Variants of a computed minibinder against a mitochondrial glutaredoxin-2

The target is mitochondrial glutaredoxin-2 from Pteriomorphia, possibly a single domain of the full protein. Glutaredoxins are small enzymes that use glutathione to reduce disulfides, typically through a Cys-Pro-Phe-Cys motif like the one found here. Every structure and outcome below is computed by a structure prediction model, not measured, and may not reflect real binding.

Target sequence: MGLSSSRVPATLNHPQAKFVQQAVAQNCVVIFSKTTCPFCVQTKEIFRNLGIPYAAVELNNHPQGPEIQNYLADVTQARTVPRVFINGNCIGGASDTKTLHKSGQLLDLVGKCHNPQVEQVRS

Starting binder sequence: PLNYLEKLAVYEEIMKRLDRAAMRGASEREVRRLFREVRRILRENGISDREAIRFLRVQMPNWAEIVSALEEFLRSN

A model of the two together, with the target as the first chain:
Amino acid sequence: MGLSSSRVPATLNHPQAKFVQQAVAQNCVVIFSKTTCPFCVQTKEIFRNLGIPYAAVELNNHPQGPEIQNYLADVTQARTVPRVFINGNCIGGASDTKTLHKSGQLLDLVGKCHNPQVEQVRS
Amino acid sequence: PLNYLEKLAVYEEIMKRLDRAAMRGASEREVRRLFREVRRILRENGISDREAIRFLRVQMPNWAEIVSALEEFLRSN
């Protein structure tokens, strides 16, 4: 869907932008992942062990995976997986998640989530 | 010898550095310095060039060019 000229940056109406924006708006924690990536497994285990629900987008199984990865590289300045979003903000990858976990900050970040699912959790 | 988790941590650091260099279009000089550092890390941790390149090709398919350049560097140095 890169309809721009030969040196094309991501655009505001880029189809992958909308997909990513919707995913991070609908879920407090989103992990853009590949099922074959051990760093992604490590990251998922951190959230699972803390009891924090997350959505995973498996780029290697997604029909638009390469295009989503390209968009994520543009907006996060890294192409590696995992790409981890909490409350719509990229916190980085596996090492960044581990750092926040060790300092006890992951629960604080999750507690600030504004997505619609927070109201359902209370009921 | 490194266990699996220790080896993954080494690879994660190497991958982050390679990714950053490729993303910002690092100069030839910066890339050669990075490759010397990667070689040092591999030697210090007892990871063979072949093992490292195999892992990096699987985990960094979008950066095949910089991985191939690293392979050539390791082969010639």

The binder is a 77-residue helical minibinder, and its first helix supplies most of the interface. Leu8, Glu12 and Met15 of the binder lie against the target's Phe39, with Leu8 also covering Pro38. Glu12 forms a salt bridge with the target's Lys98, and its side chain hydrogen bonds to the backbone of Ser95, which Lys16 also contacts by a hydrogen bond. Further along, Asp19 hydrogen bonds to the backbone of Arg79, and Met23 packs against Ala73 and Gln77. From the third helix, Phe55 covers Pro38 and Phe39, while Gln59 hydrogen bonds to the backbone of Thr36. In the loop that follows, Asn62 hydrogen bonds to Gln69, and both Asn62 and Trp63 rest on Arg79. Each variant is compared with the working design, the best so far, and its changes are kept only if it ranks higher.

The first variant is Tyr4→His/Glu12→Asp. Tyr4, near the start of helix 1, only grazes the target's Pro38, whereas Glu12 holds Lys98 and Ser95 and packs on Phe39. The variant ranks far lower, and the working design stays as it is. The model no longer places the binder with confidence, so there are no new contacts to compare. Asp keeps the negative charge but is shorter, and may not reach all of Glu12's partners; the change at Tyr4 may also contribute.

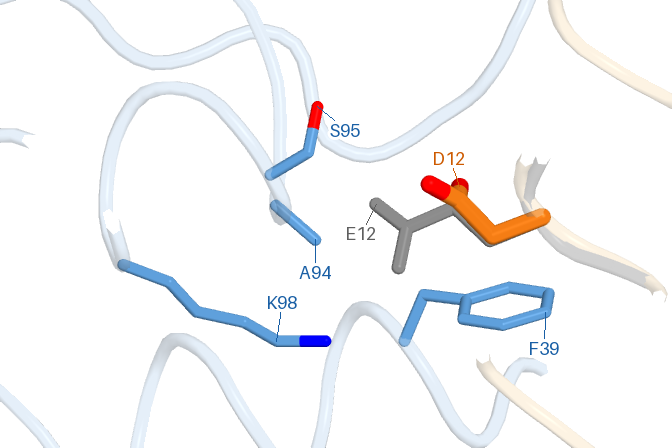
Close-up of Glu12→Asp laid onto the earlier pose, with the old side chain in gray, the new one in orange and the target's Phe39, Ala94, Ser95 and Lys98 in blue. The close-ups each come from a single predicted structure, whose polar contacts are dashed; a bond that most other predictions lack is treated as absent in the text.

Asp19→Glu/Met23→Phe alters the far end of the same helix. Asp19 bonds to the backbone of Arg79 and touches Thr80, and Met23 lies on Ala73 and Gln77. By the model, this variant is far less likely to bind, and it is set aside. Its pose is uncertain. Glu is longer than Asp and Phe is bulkier than Met, so either may fit poorly, but the pair cannot be separated.

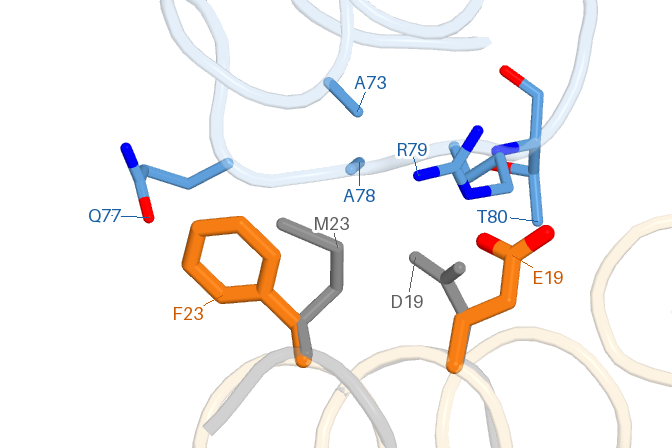
Close-up of Asp19→Glu and Met23→Phe laid onto the earlier pose, with the target's Ala73, Gln77, Ala78, Arg79 and Thr80.

The next variant is Glu13→Lys/Asn62→Gly. Glu13, on helix 1, has no steady contact with the target; Asn62, in the loop after helix 3, bonds to Gln69 and rests on Arg79. Predicted binding is stronger, and both changes enter the working design. Lys13 still makes no steady contact, and Gly62 merely brushes Arg79, so the Asn62 hydrogen bond is evidently dispensable in the model. Elsewhere, the binder's Lys16 gains a salt bridge with the target's Asp96. This pairing of opposite charges may help, though neither change can be credited alone.

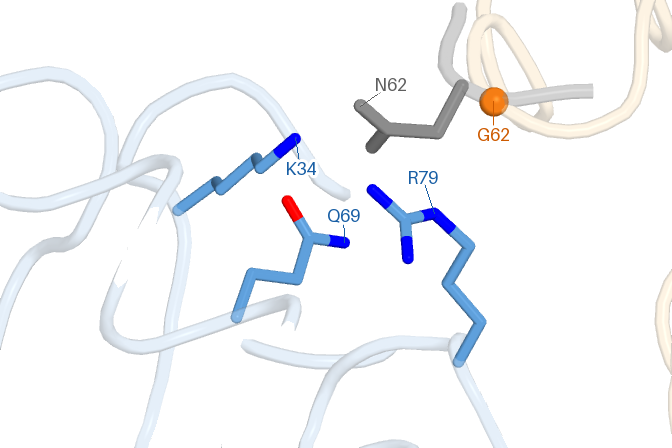
Close-up of Asn62→Gly, with the target's Lys34, Gln69 and Arg79.

Tyr4→Trp/Tyr11→Ser/Met23→Phe/Gly62→Asp spreads four changes across the binder. Tyr4 and Tyr11 lie at the margins of Pro38 and Phe39 respectively, Met23 packs on Ala73 and Gln77, and Gly62 skims Arg79. The combination is expected to hurt badly, and none of it is kept. No reliable placement emerges. Phe at position 23 again accompanies a large loss, consistent with a poor fit for a bulky ring, but three other changes share the blame.

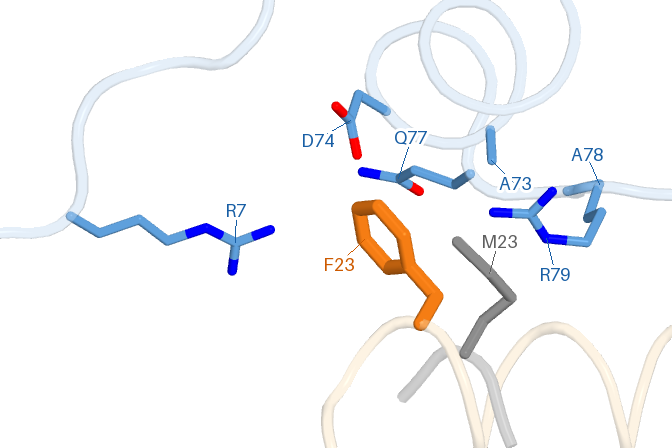
Close-up of Met23→Phe, with the target's Arg7, Ala73, Asp74, Gln77, Ala78 and Arg79.

In Leu8→Lys/Tyr11→Phe/Asp19→Gly/Met23→Leu, all four changes fall on helix 1. Leu8 covers Pro38 and Phe39, Tyr11 touches the edge of Phe39, Asp19 binds at Arg79 and Thr80, and Met23 sits on Ala73 and Gln77. The model ranks this variant far below the working design, which is unchanged. The binder's position is left unresolved. A charged Lys is a poor match for the nonpolar surface under Leu8, and Gly has no side chain to replace Asp19's hydrogen bond; either could account for much of the loss.

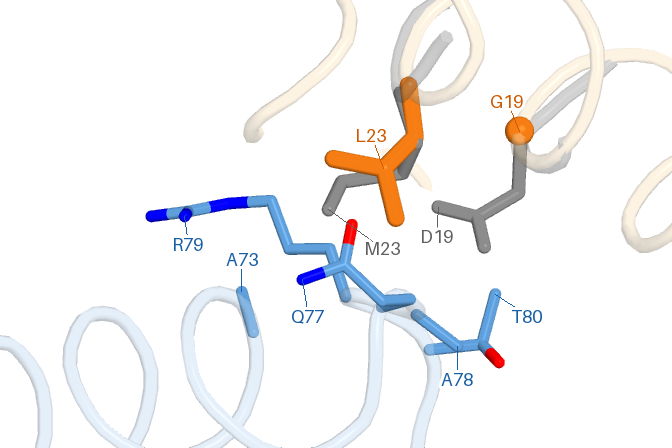
Close-up of Asp19→Gly and Met23→Leu laid onto the earlier pose, with the target's Ala73, Gln77, Ala78, Arg79 and Thr80.

Lys16→Gly/Phe55→Leu pairs a polar position with an aromatic one. In the working design Lys16 bonds to Ser95 and forms the salt bridge with Asp96, while Phe55 packs on Phe39. Making both changes is predicted to destabilize the complex severely, so they are dropped. The model offers no dependable pose. Gly cannot supply Lys16's charge, and Leu lacks Phe55's aromatic ring; which loss matters more is unknown.

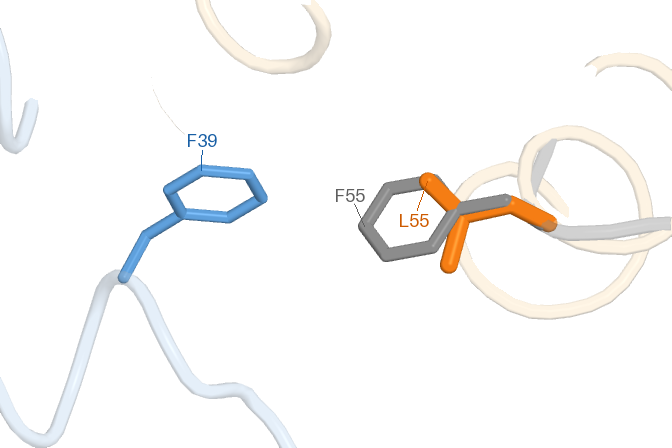
Close-up of Phe55→Leu laid onto the earlier pose, with the target's Phe39.

The variant Leu5→Tyr/Ala22→Gly/Lys57 in place of Arg57 (Arg57→Lys) works mostly outside the contact surface. Leu5 lightly touches the target's Gln42, and neither Ala22 on helix 1 nor Arg57 on helix 3 has a steady contact. This variant ranks higher and becomes the working design. Tyr5 still only brushes Gln42, and the other two positions remain without steady contacts. The contacts do not explain the gain.

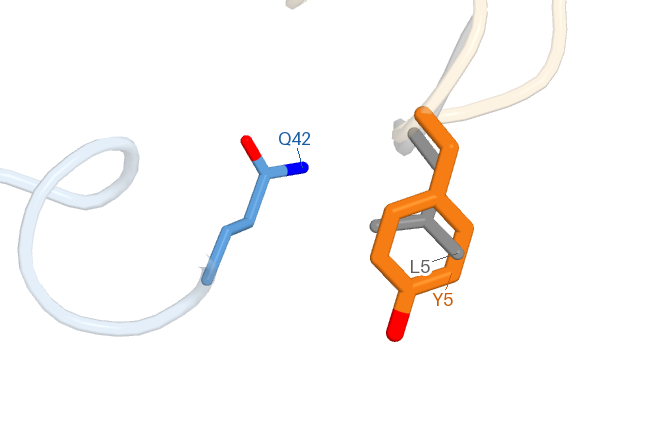
Close-up of Leu5→Tyr, with the target's Gln42.

Leu8→Ser/Glu12→Met exchanges the character of two neighboring positions on helix 1. Leu8 lies over Pro38 and Phe39; Glu12 packs on Phe39, Ala94 and Ser95, bonds to the Ser95 backbone and pairs with Lys98. Predicted binding is far weaker, and the working design stands. The interface cannot be read with any assurance. Small, polar Ser covers less nonpolar surface than Leu, and uncharged Met cannot pair with Lys98, so both changes plausibly cost something.

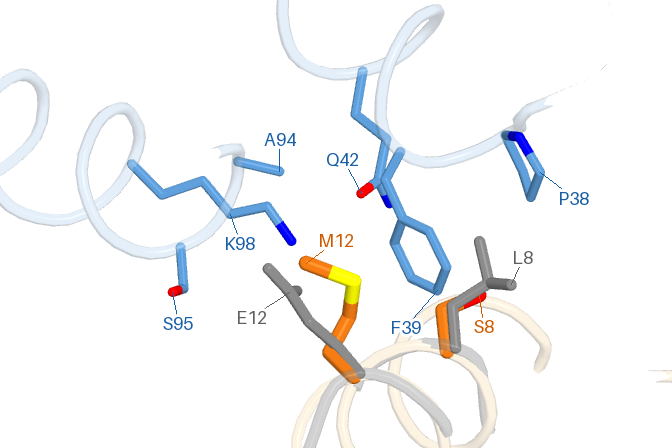
Close-up of Leu8→Ser and Glu12→Met laid onto the earlier pose, with the target's Pro38, Phe39, Gln42, Ala94, Ser95 and Lys98.

Tyr4→His/Lys16→Gln/Ala26→Val/Gln59→Arg touches both helices that face the target. Tyr4 grazes Pro38, Lys16 hydrogen bonds with Ser95, Ala26 sits in a loop away from steady contact, and Gln59 bonds to the Thr36 backbone. The variant falls far behind the working design and is not adopted. Its placement is too uncertain to interpret. Arg is larger than Gln and brings a positive charge, which may disturb the spot beside Thr36, but the other changes could equally be responsible.

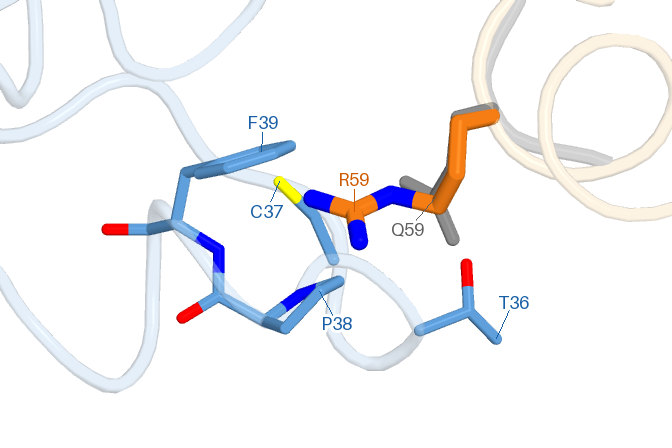
Close-up of Gln59→Arg laid onto the earlier pose, with the target's Thr36, Cys37, Pro38 and Phe39.

Only two changes make up Arg24→Asn/Trp63→Phe. Arg24, at the end of helix 1, has no steady contact, while Trp63, in the loop after helix 3, lies on the target's Arg79. The pair is expected to hurt greatly, and the working design keeps both original residues. The model gives no trustworthy pose. Phe is aromatic but smaller than Trp, so it may cover Arg79 less well; a contribution from position 24 cannot be excluded.

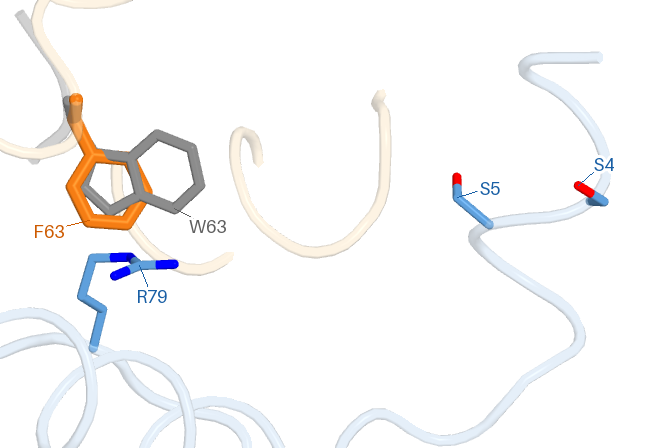
Close-up of Trp63→Phe, with the target's Ser4, Ser5 and Arg79.

Glu12→Thr/Glu65→Asp returns to the acid on helix 1. Glu12 bridges to Lys98, bonds to the Ser95 backbone and packs on Phe39 and Ala94, whereas Glu65, on helix 4, has no steady contact. The model considers this variant far less likely to bind, and it goes no further. Again the complex is not confidently placed. Thr has no charge to offer Lys98, which makes position 12 the likelier source of the loss, though not a proven one.

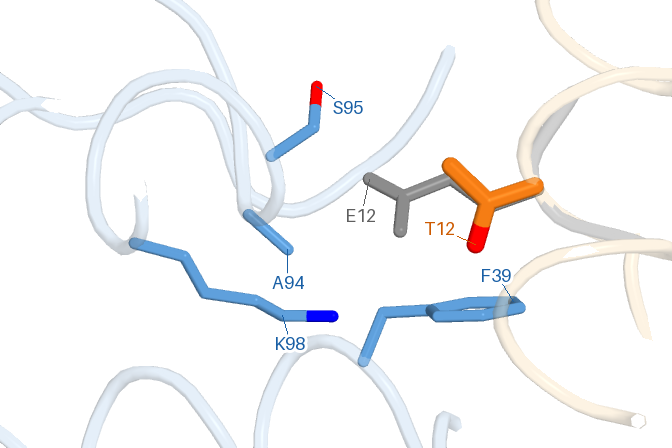
Close-up of Glu12→Thr laid onto the earlier pose, with the target's Phe39, Ala94, Ser95 and Lys98.

Val31→Leu/Arg39→Gln moves to helix 2, where neither original residue steadily touches the target. The variant is predicted to stabilize the complex relative to the working design, and it takes over that role. Leu31 and Gln39 make no steady contact either. The cause is not visible at the interface, and the two changes cannot be told apart.

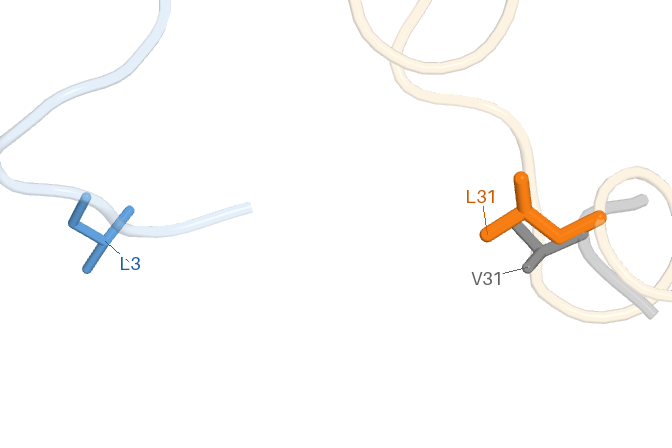
Close-up of Val31→Leu, with the target's Leu3.

Leu8→Trp/Asp19→Tyr/Phe55→Trp places a large aromatic residue at three contact positions. Leu8 and Phe55 both cover Pro38 and Phe39, and Asp19 packs on Ala78, Arg79 and Thr80 while bonding to the Arg79 backbone. This variant ranks far lower, leaving the working design untouched. No settled arrangement is predicted. Three larger side chains may crowd a surface already filled, and Tyr also removes Asp19's negative charge.

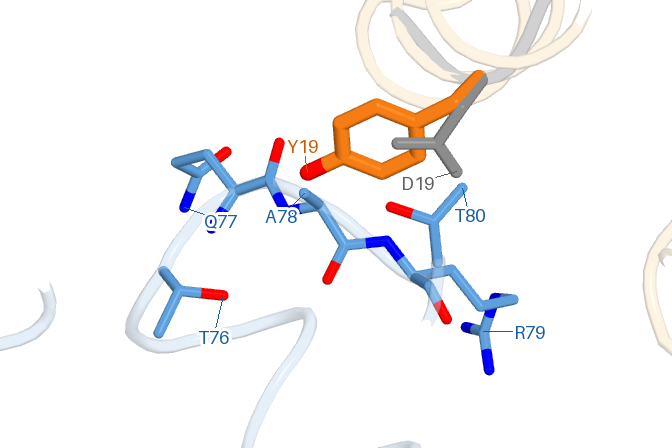
Close-up of Asp19→Tyr laid onto the earlier pose, with the target's Thr76, Gln77, Ala78, Arg79 and Thr80.

Met23→Glu/Arg24→Glu/Pro61→Trp/Gly62→Leu changes the end of helix 1 and the loop after helix 3. Met23 packs on Ala73 and Gln77, Arg24 has no steady contact, Pro61 grazes Lys34 and Gly62 brushes Arg79. Together these changes are predicted to destabilize the complex strongly, and all are discarded. The resulting pose is unreliable. A charged Glu is ill suited to the packing Met23 provides, and the loop gains two bulky residues; the result does not apportion the damage.

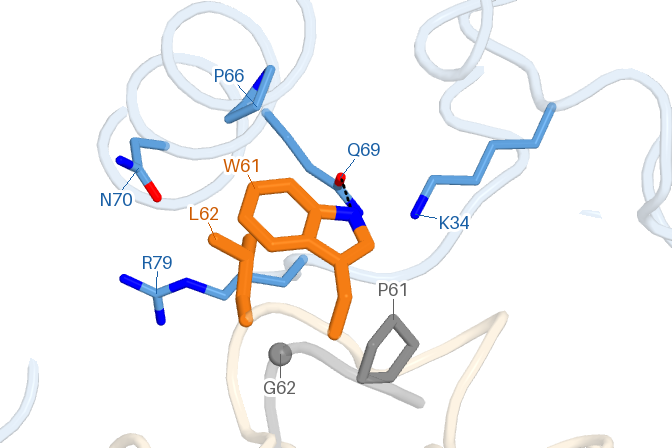
Close-up of Pro61→Trp and Gly62→Leu, with the target's Lys34, Pro66, Gln69, Asn70 and Arg79.

Lys16→Gln/Asp19→Asn replaces two charged residues with neutral ones. Lys16 bonds to Ser95 and pairs with Asp96; Asp19 bonds to the Arg79 backbone and packs on Ala78, Arg79 and Thr80. Predicted binding is much weaker, and the charged pair remains in the working design. The model cannot settle the binder's position. Since Asn is nearly the size of Asp, and Gln is still polar, the loss suggests that charge matters at one or both positions.

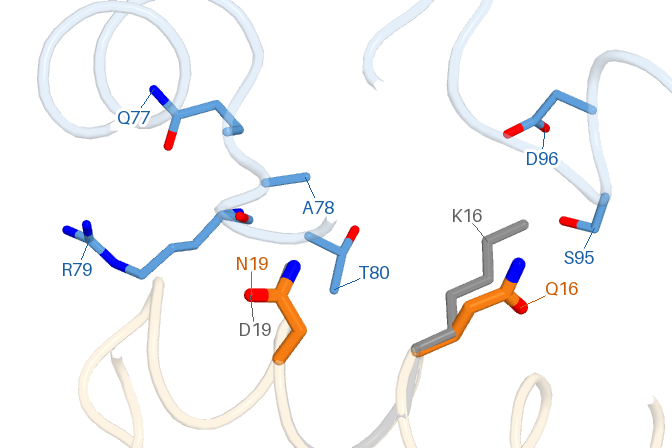
Close-up of Lys16→Gln and Asp19→Asn laid onto the earlier pose, with the target's Gln77, Ala78, Arg79, Thr80, Ser95 and Asp96.

Glu12→Pro/Met15→Arg/Met23→Ser/Arg24→Leu lies entirely on helix 1. Glu12 contacts Phe39, Ser95 and Lys98, Met15 packs on Phe39, Met23 rests on Ala73 and Gln77, and Arg24 has no steady contact. By the model, the variant is far less likely to bind; nothing from it is carried forward. It yields no firm pose. Pro commonly disrupts helices and also removes Glu12's charge, so it may do much of the harm, but Arg15 and Ser23 also replace nonpolar contacts.

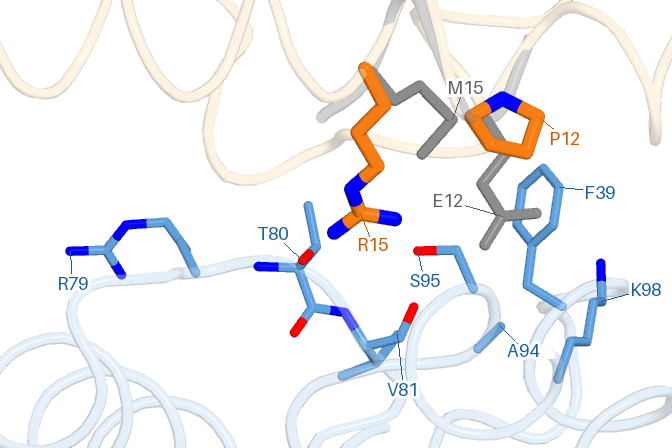
Close-up of Glu12→Pro and Met15→Arg laid onto the earlier pose, with the target's Phe39, Arg79, Thr80, Val81, Ala94, Ser95 and Lys98.

Leu8→Phe/Glu12→Phe/Met23→His/Phe55→Asn alters four contact residues at once. Leu8 and Phe55 cover Pro38 and Phe39, Glu12 pairs with Lys98 and bonds to the Ser95 backbone, and Met23 packs on Ala73 and Gln77. The variant is expected to hurt severely, and the working design persists. Its contacts cannot be assigned confidently. Phe12 has no charge for Lys98, and polar Asn55 is a weak substitute for an aromatic ring, so several losses may combine.

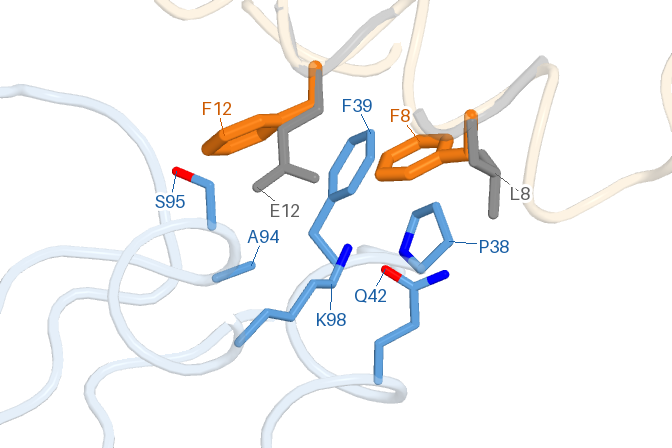
Close-up of Leu8→Phe and Glu12→Phe laid onto the earlier pose, with the target's Pro38, Phe39, Gln42, Ala94, Ser95 and Lys98.

Tyr4→Ile/Glu12→Leu/Met23→Asp/Phe55→Tyr revisits much of the same surface. Tyr4 skims Pro38; Glu12 holds Ser95 and Lys98; Met23 lies on Ala73 and Gln77; Phe55 covers Pro38 and Phe39. This combination ranks far below the working design and is left behind. The model finds no convincing placement. Leu12 cannot form the salt bridge and Asp23 puts a charge where a nonpolar side chain packs, while the effect of Tyr55 remains hidden among the others.

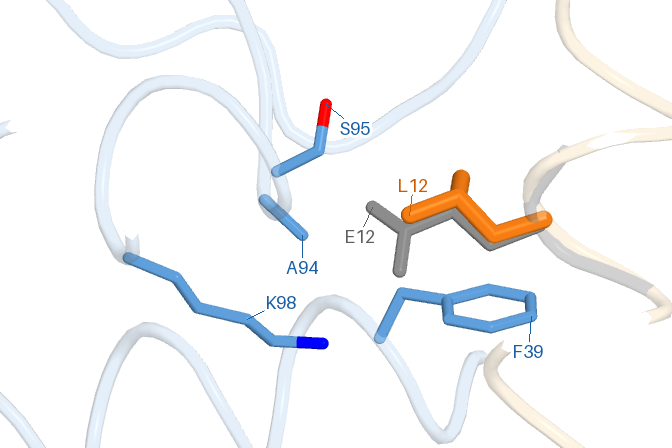
Close-up of Glu12→Leu laid onto the earlier pose, with the target's Phe39, Ala94, Ser95 and Lys98.

Ala9→Asp/Met15→Ile/Val38→Ile/Ile66→Leu combines one new charge with three exchanges between nonpolar residues. Met15 packs on Phe39, while Ala9 on helix 1, Val38 on helix 2 and Ile66 on helix 4 have no steady contact. Predicted binding is stronger, and all four changes join the working design. Asp9 forms a salt bridge with the target's Lys98, Ile15 keeps the packing on Phe39, and positions 38 and 66 still have no steady contact. The added opposite charge near Lys98 probably helps, but the other changes may share in the gain.

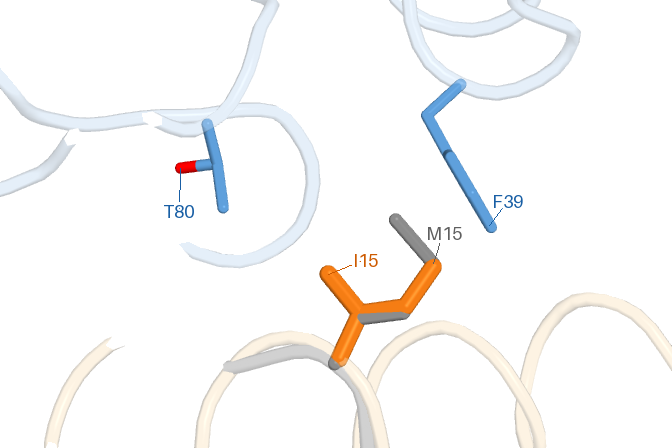
Close-up of Met15→Ile, with the target's Phe39 and Thr80.

This last variant is the best design overall, and the model ranks it far above the starting one. Its predicted interface keeps the original framework, adds Asp9 and gives up the Asn62 hydrogen bond.

Final binder sequence: PLNYYEKLDVYEKIIKRLDRAGMRGASERELRRLFREIQRILRENGISDREAIRFLKVQMPGWAELVSALEEFLRSN

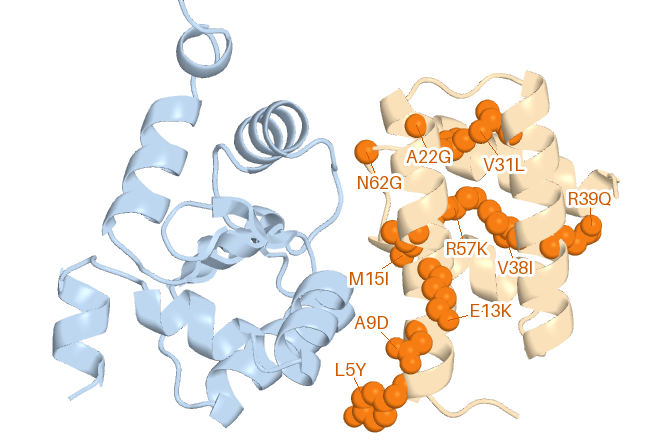
The whole final complex, with the target in pale blue, the binder in pale orange and the side chains that differ from the start shown as orange spheres.

Taken together, the predictions favor a binder that covers the target's Pro38 and Phe39 with nonpolar side chains and surrounds them with well-placed charges. Leu8 and Phe55 provide the cover, and every replacement tried at either position accompanies a large loss, including other nonpolar or aromatic residues. Position 15 also needs a nonpolar residue: Ile is tolerated in place of Met, while Arg appears only in a failing combination. Met23, against Ala73 and Gln77, is best left alone, since none of its substitutes appears in an improved variant.

Among the polar positions, an acid at 12 serves Lys98 and the Ser95 backbone, and Glu is favored over the shorter Asp. Asp9 can add a second acidic partner for Lys98. Lys16 suits Ser95 and the nearby Asp96, and Asp19 suits the Arg79 backbone; neutral replacements at these two positions are best avoided. Gln59 beside Thr36 and Trp63 over Arg79 are also worth keeping, though each is tested only once and in company. At position 62, Gly is acceptable, while Asp and Leu occur only in failing combinations.

Most of these losses come from variants with several changes, so they mark positions to treat with care rather than proven single-residue effects. The improved variants largely leave the central contacts in place and change residues at the margin or away from the target, sometimes for reasons the contacts do not reveal.